Student: Our target is an acyl carrier protein from Arachnia: MDVEMVETALIDHLVETYLDGDKDGLTPETPLLELNILDSVEILSVVRFIHDRFGKAVPLTRVVPENFSTVRRIRDIILEGEEENR

The starting binder is a nanobody, numbered sequentially along its chain: QVQLVESGGGSVQPGESLRLSCQASGRISGFYLMAWYRQAPGKQRELVARITRSGGTKYGDSAWGRFTISRDNTRNTVYLQMTSLNVEDTAVYYCNGYQRLGSDSDGFDKYWGRGTQVTVSS

Modelled complex:
Amino acid sequence: MDVEMVETALIDHLVETYLDGDKDGLTPETPLLELNILDSVEILSVVRFIHDRFGKAVPLTRVVPENFSTVRRIRDIILEGEEENR
Amino acid sequence: QVQLVESGGGSVQPGESLRLSCQASGRISGFYLMAWYRQAPGKQRELVARITRSGGTKYGDSAWGRFTISRDNTRNTVYLQMTSLNVEDTAVYYCNGYQRLGSDSDGFDKYWGRGTQVTVSS
Repeated sequence: MDVEMVETALIDHLVETYLDGDKDGLTPETPLLELNILDSVEILSVVRFIHDRFGKAVPLTRVVPENFSTVRRIRDIILEGEEENR
Repeated sequence: QVQLVESGGGSVQPGESLRLSCQASGRISGFYLMAWYRQAPGKQRELVARITRSGGTKYGDSAWGRFTISRDNTRNTVYLQMTSLNVEDTAVYYCNGYQRLGSDSDGFDKYWGRGTQVTVSS
């Protein structure tokens, strides 16, 4: 899976779902939780999106705020399979 | 260089309304996301409302359909209209903005106002 394709799909989803279609300013480094673009309940919705869009089941041990703090962190979960452990 | 200055706070009785204003020294159209937060004594700062550049809004639980965030690029101002105020709404209300650094940068700047006090008491 291409890094840019995954990032673009994540950004498009977040923009449509939580930012009313406004793409400007959202980057892979934007602090999603700090800026209240996502809240802790909405992380579960992102986990569902990952499953539906990429066919990936995020392990329950990885469903923590730190791993969903940026698009880059979420991308890393999607691309790593089981290699990202921390 | 942007400064955010809040105004419109004050003391009111339960059931009354206030409109807070946040005026930016630069153009607010440069802010991707602007928000109001509040902090009551002894509590953590919490989101009240946020608005995107295109006008999309999201509200925190504390707003309960009583508050409306809006932005006016002509007046370079973001507003929080508060209605049906109650004692639990007593807090310092802060304006906040998020601005991306340049088109080729991954960085961002956050700007905070100094806050405006809202006191609701009978």

How does it sit on the target?

Tutor: The model cannot place it with any certainty. All the structures and outcomes we discuss are computed predictions, plausible but untested. Each candidate is compared with the parent, the best design so far.

Student: What about mutating Tyr32 to Leu, in CDR1?

Tutor: Without a reliable pose, Tyr32 has no known partners. The candidate ranks better and becomes the parent. Leucine lies against target Leu19 and Asp22, where a smaller side chain may fit more easily.

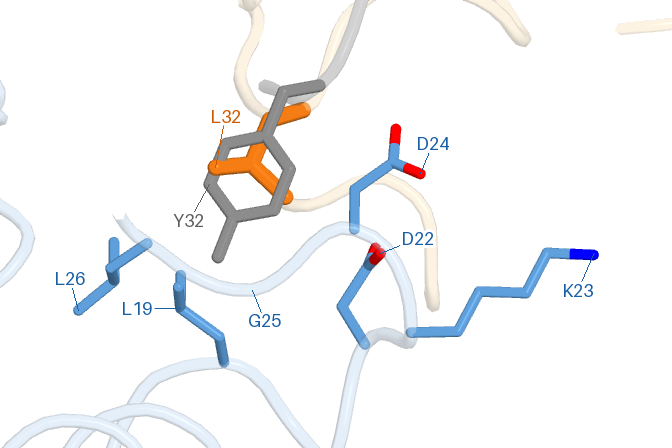
Tyr32 to Leu near target Leu19 and Asp22, with the old side chain gray, the new one orange and target residues blue. Here and below, any dashes link polar atoms that lie close in one sampled model; the description keeps to bonds found in a majority of the models.

Student: Lys110 in CDR3 forms a salt bridge with target Glu34 and touches Leu35. What if it becomes Val?

Tutor: Predicted affinity is much higher, so the mutation stays. Valine gives up the salt bridge but keeps Leu35, while binder Tyr37 and Tyr98 gain hydrogen bonds to the target backbone at Glu34 and Gly25. A compact nonpolar group probably lets this face settle closer.

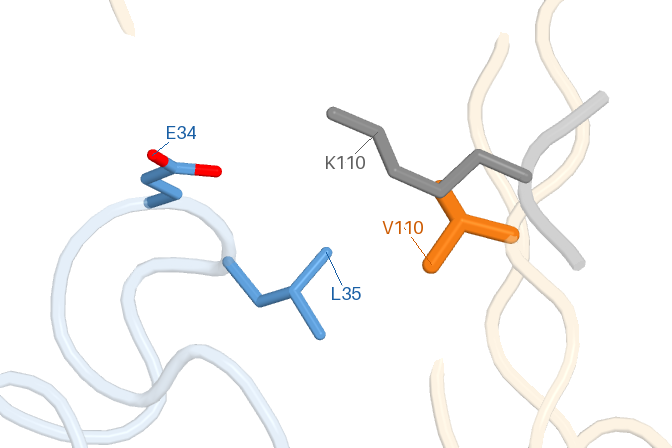
Lys110 to Val beside target Glu34 and Leu35.

Student: And Arg50 to Tyr, in CDR2? The arginine hydrogen-bonds to the backbone of target Tyr18 and Asn36.

Tutor: The calculation disfavors it. Tyrosine only grazes that area and loses both bonds, presumably because a stiff ring cannot reach backbone oxygens as arginine does.

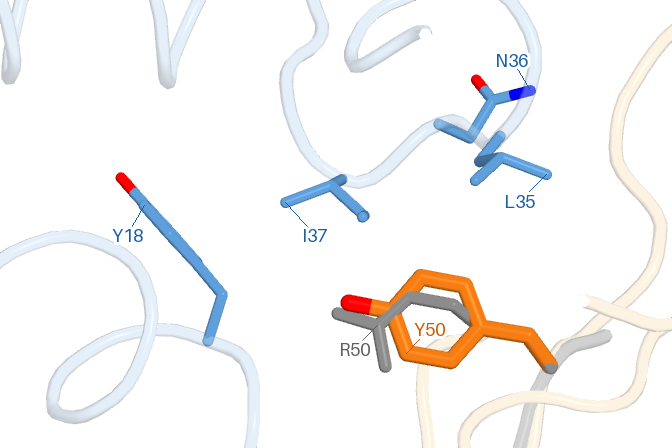
Arg50 to Tyr with target Tyr18, Leu35, Asn36 and Ile37.

Student: Ser54 in CDR2 hydrogen-bonds to target Asp20. How does Gly fare there?

Tutor: The ranking is about the same, and serine stays. Glycine hardly reaches Asp20, which suggests that this bond contributes little.

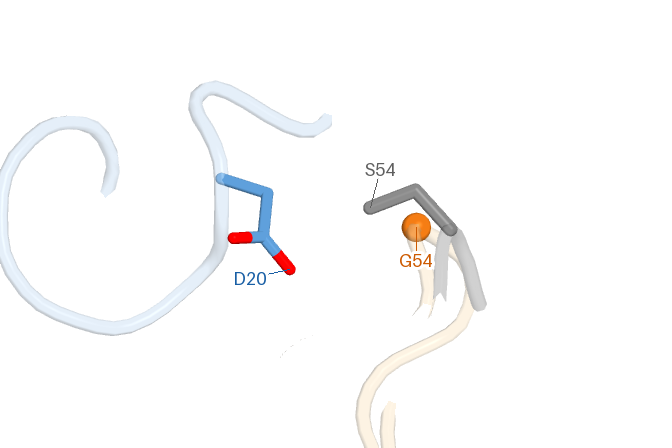
Ser54 to Gly next to target Asp20.

Student: Now take Thr52 to Leu, Gly56 to Lys, Arg100 to Lys and Phe108 to Pro together.

Tutor: In CDR2, Thr52 touches target Leu19 and hydrogen-bonds to Asp20, which Gly56 just brushes. In CDR3, Arg100 lies along target Asp24 to Thr27, making backbone hydrogen bonds, and Phe108 covers Glu29 to Pro31. The predicted effect is positive, and all four carry forward.

Leu52 keeps Leu19 without the hydrogen bond, Lys56 rests against Asp20, Lys100 holds only Gly25 and Thr27, and Pro108 has no lasting partner. Binder Arg53 gains a bond to the backbone of target Asp24. Better nonpolar packing or a reshaped CDR3 could help, but no single mutation can take the credit.

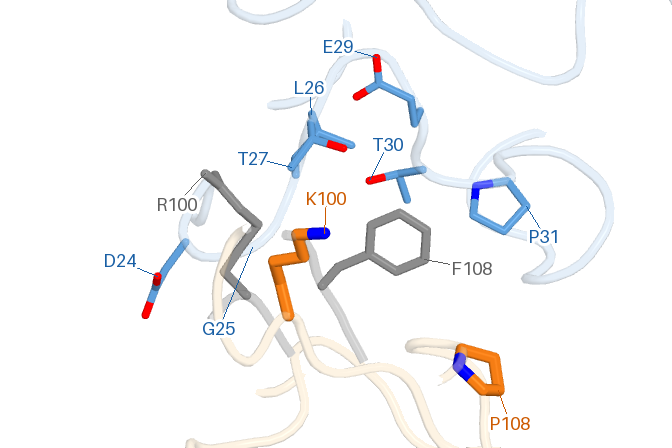
Arg100 to Lys and Phe108 to Pro, with target Asp24 to Thr27 and Glu29 to Pro31.

Student: In this parent, Leu32 contacts target Asp22. What does Val do there?

Tutor: Predicted affinity hardly moves, so leucine remains. Valine meets target Leu19 and Gly25 instead, and binder Val110 reaches Pro31, but Arg53 loses its hold on Asp24. The gains and losses may cancel.

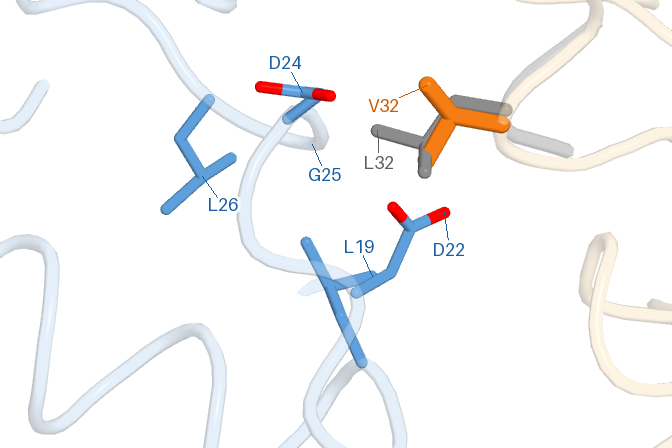
Leu32 to Val near target Leu19, Asp22 and Gly25.

Student: Suppose we combine Leu32 to Gln, Leu33 to Ile, Ser54 to Asn and Tyr98 to Gly.

Tutor: Leu32 and Ser54 meet target Asp22 and Asp20, and Leu33, in CDR1, sits against Leu35 and Ile37. Tyr98, in CDR3, hydrogen-bonds to Thr30 and the Gly25 backbone while leaning on Thr30 and Leu35. This candidate is far less likely to bind, by the model. The pose shifts, and although Asn54 still bonds to Asp20, the other three scarcely touch the target. Removing the tyrosine is a plausible cause, but it is not isolated.

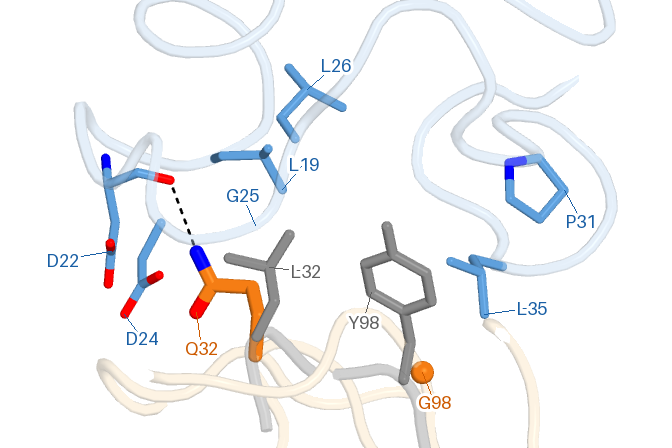
Tyr98 to Gly and Leu32 to Gln, with target residues including Asp22, Gly25 and Leu35.

Student: What about Leu32 to Phe, Leu33 to Ile, Lys56 to Gly and Gln99 to Arg?

Tutor: The leucines have those same partners, Lys56 touches target Asp20, and Gln99 in CDR3 has no regular contact. The set ranks far worse. Phe32 spreads over target Leu19, Asp22 and Gly25, Ile33 keeps both partners, Gly56 nearly lets go of Asp20, and Arg99 finds nothing. Binder Lys58 loses its bond to the Asn36 backbone, and Val110 leaves Leu35. Altered CDR1 shapes may unseat the binder, though the four effects cannot be separated.

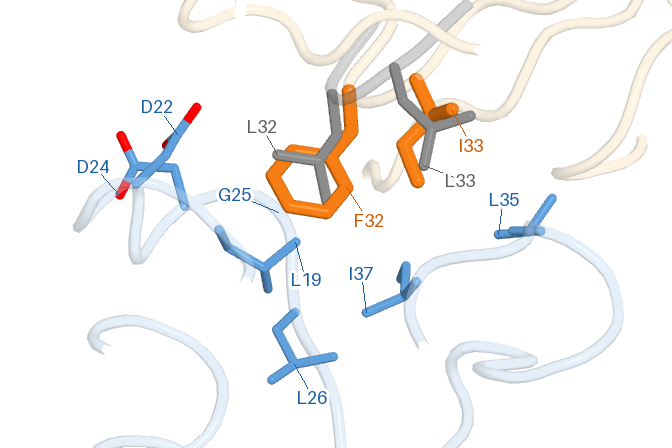
Leu32 to Phe and Leu33 to Ile, with target residues including Leu19, Asp22, Leu35 and Ile37.

Student: Gly107 in CDR3 makes no lasting target contact. What if it becomes Leu?

Tutor: The predicted effect is neutral, and the parent stands. Leucine finds no partner either, which probably explains it, although some contacts around target Asp24 rearrange.

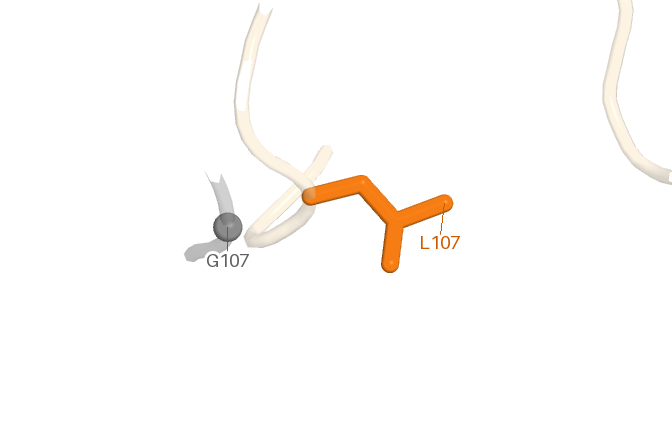
Gly107 to Leu, with the old binder laid onto the new pose and no target residue near enough to draw.

Student: And Leu33 to Phe alone, where leucine meets target Leu35 and Ile37?

Tutor: That is strongly disfavored by the calculation. The ring keeps both and adds target Leu19, but binder Arg53 and Tyr98 lose their backbone bonds to Asp24 and Gly25. The extra bulk seems to disturb its neighbors, so more contact need not mean a better fit.

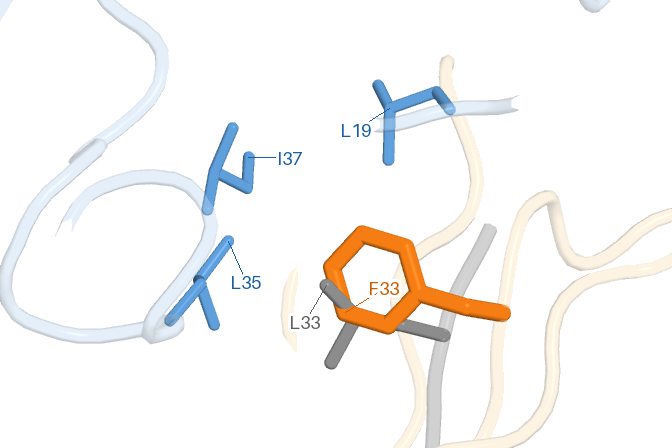
Leu33 to Phe among target Leu19, Leu35 and Ile37.

Student: Consider Leu32 to Arg, Leu52 to Ile, Ser54 to Asn and Tyr98 to Ser.

Tutor: The old residues contact target Asp22, Leu19 and Asp20, with Tyr98 spanning Gly25, Thr30 and Leu35. Predicted affinity is far lower, and the model no longer finds a dependable pose. Losing Tyr98 is again a suspect, but both candidates that remove it also change positions 32 and 54.

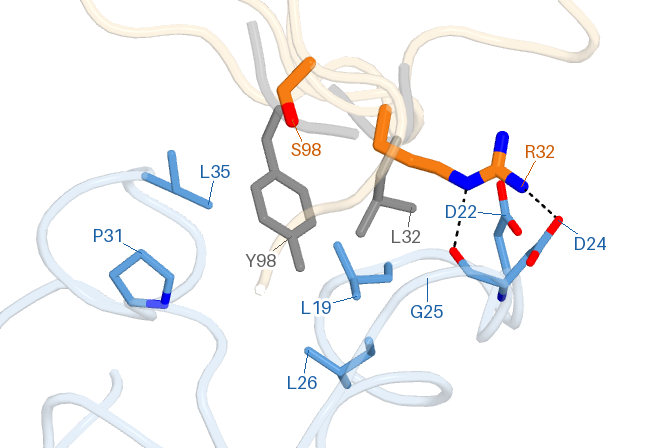
Leu32 to Arg and Tyr98 to Ser, with target residues including Asp22, Gly25 and Leu35.

Student: Arg53 in CDR2 forms salt bridges with target Asp22 and Asp24, plus that backbone bond. How does Tyr compare?

Tutor: It ranks much worse. Tyrosine only skims Asp22, and being uncharged it cannot replace the salt bridges. This acidic loop appears to need a positive partner here.

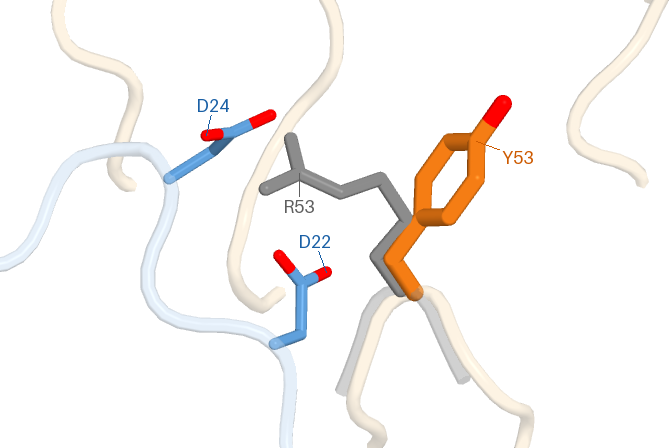
Arg53 to Tyr facing target Asp22 and Asp24.

Student: What about Ser105 to Pro, at a CDR3 position with no regular target contact?

Tutor: The calculation has no real preference, so serine stays. Proline also stays clear of the target, and the loop apparently tolerates its rigidity.

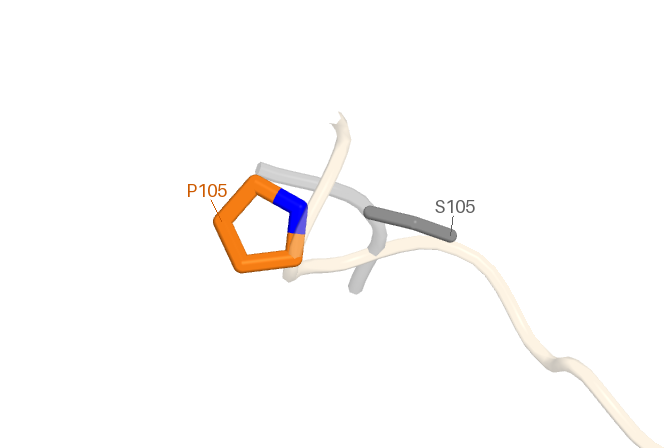
Ser105 to Pro, with the old binder laid onto the new pose and no target residue close enough to show.

Student: Leu52 rests on target Leu19. What happens with Ile?

Tutor: The candidate ranks level with the parent, which we keep. Isoleucine holds Leu19, although binder Leu32 slips off Asp22. A nonpolar side chain of equal size seems to serve equally well.

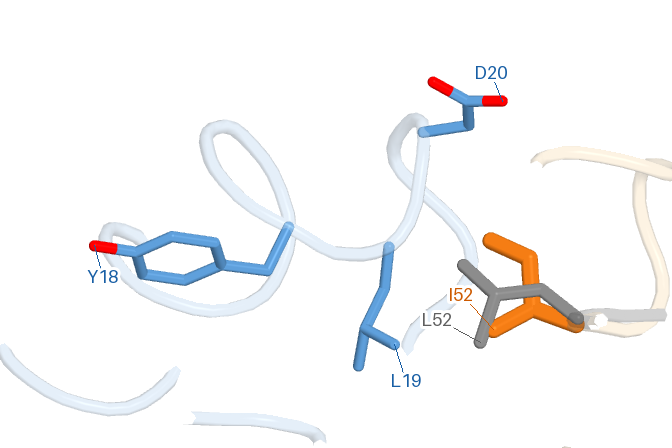
Leu52 to Ile beside target Tyr18, Leu19 and Asp20.

Student: And Leu52 to Phe, against that same Leu19?

Tutor: By the model, binding becomes much less likely. The ring still meets Leu19, and binder Tyr37 and Arg50 gain bonds to the target's Leu35 backbone. However, Leu32 leaves Asp22, and Arg53 loses both its Asp22 salt bridge and its Asp24 backbone bond. The larger group probably pushes that arginine out of position.

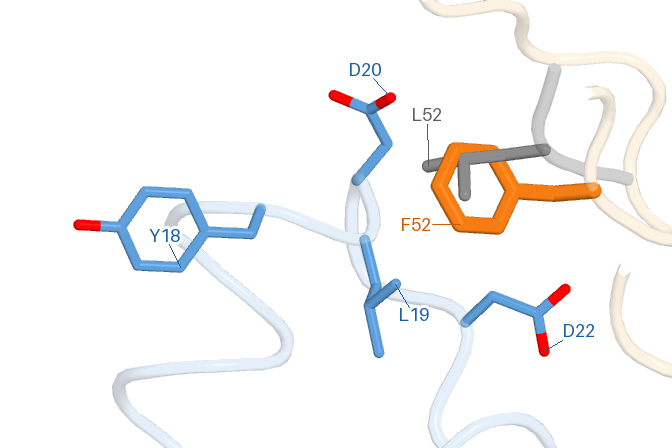
Leu52 to Phe with target Tyr18, Leu19, Asp20 and Asp22.

Student: Lys56 lies against target Asp20. What if it becomes Phe?

Tutor: Predicted affinity is essentially unchanged, and lysine stays. Phenylalanine touches Asp20 too, so positive charge seems unnecessary here.

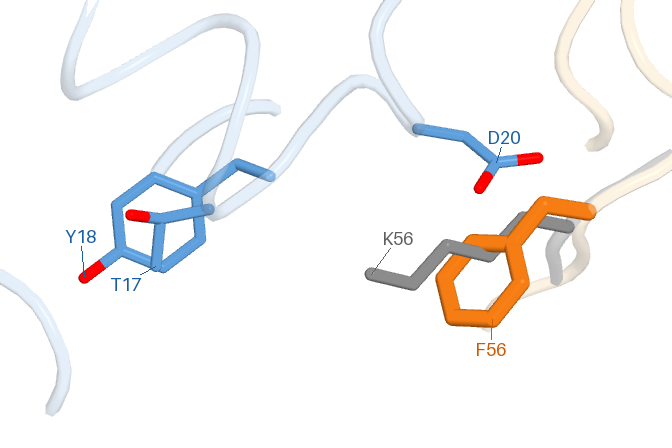
Lys56 to Phe near target Thr17, Tyr18 and Asp20.

Student: Which design comes out best overall?

Tutor: The one carrying Tyr32 to Leu, Thr52 to Leu, Gly56 to Lys, Arg100 to Lys, Phe108 to Pro and Lys110 to Val. It ranks far better than the start, and its predicted interface is confident: QVQLVESGGGSVQPGESLRLSCQASGRISGFLLMAWYRQAPGKQRELVARILRSGKTKYGDSAWGRFTISRDNTRNTVYLQMTSLNVEDTAVYYCNGYQKLGSDSDGPDVYWGRGTQVTVSS

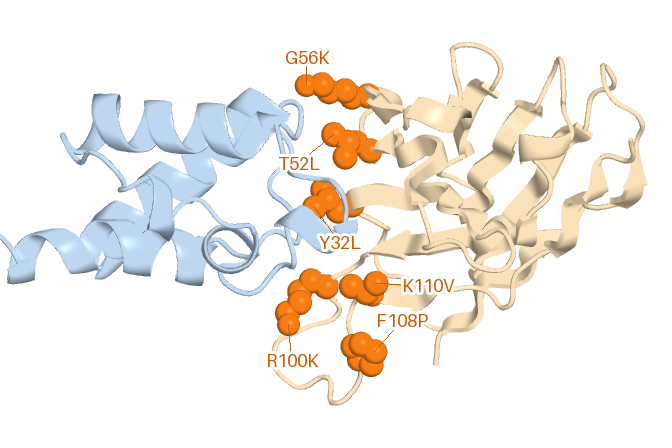
The final complex, with the target pale blue, the binder pale orange and side chains that differ from the start as orange spheres.

Student: So what does this target want from a binder?

Tutor: The predictions favor medium-sized nonpolar side chains at its hydrophobic spots: Leu33 against target Leu35 and Ile37, Val110 against Leu35, and Leu or Ile at 52 against Leu19. Leu or Val suits position 32.

Around these, they favor Arg53 for target Asp22 and Asp24, and Arg50 for the Asn36 backbone. Binder Tyr98 bridges Gly25, Thr30 and Leu35 and looks worth keeping, though it is never changed alone. Also untested alone are Lys58, which pairs with target Asp39 and Glu42, and framework Tyr37 and Leu47, which meet Asn36.

Binder positions 54, 56, 105 and 107 tolerate the single mutations tried. The predictions argue against Phe at 33 or 52, Tyr at 32, 50 or 53, and Lys at 110, even though that lysine offers a salt bridge.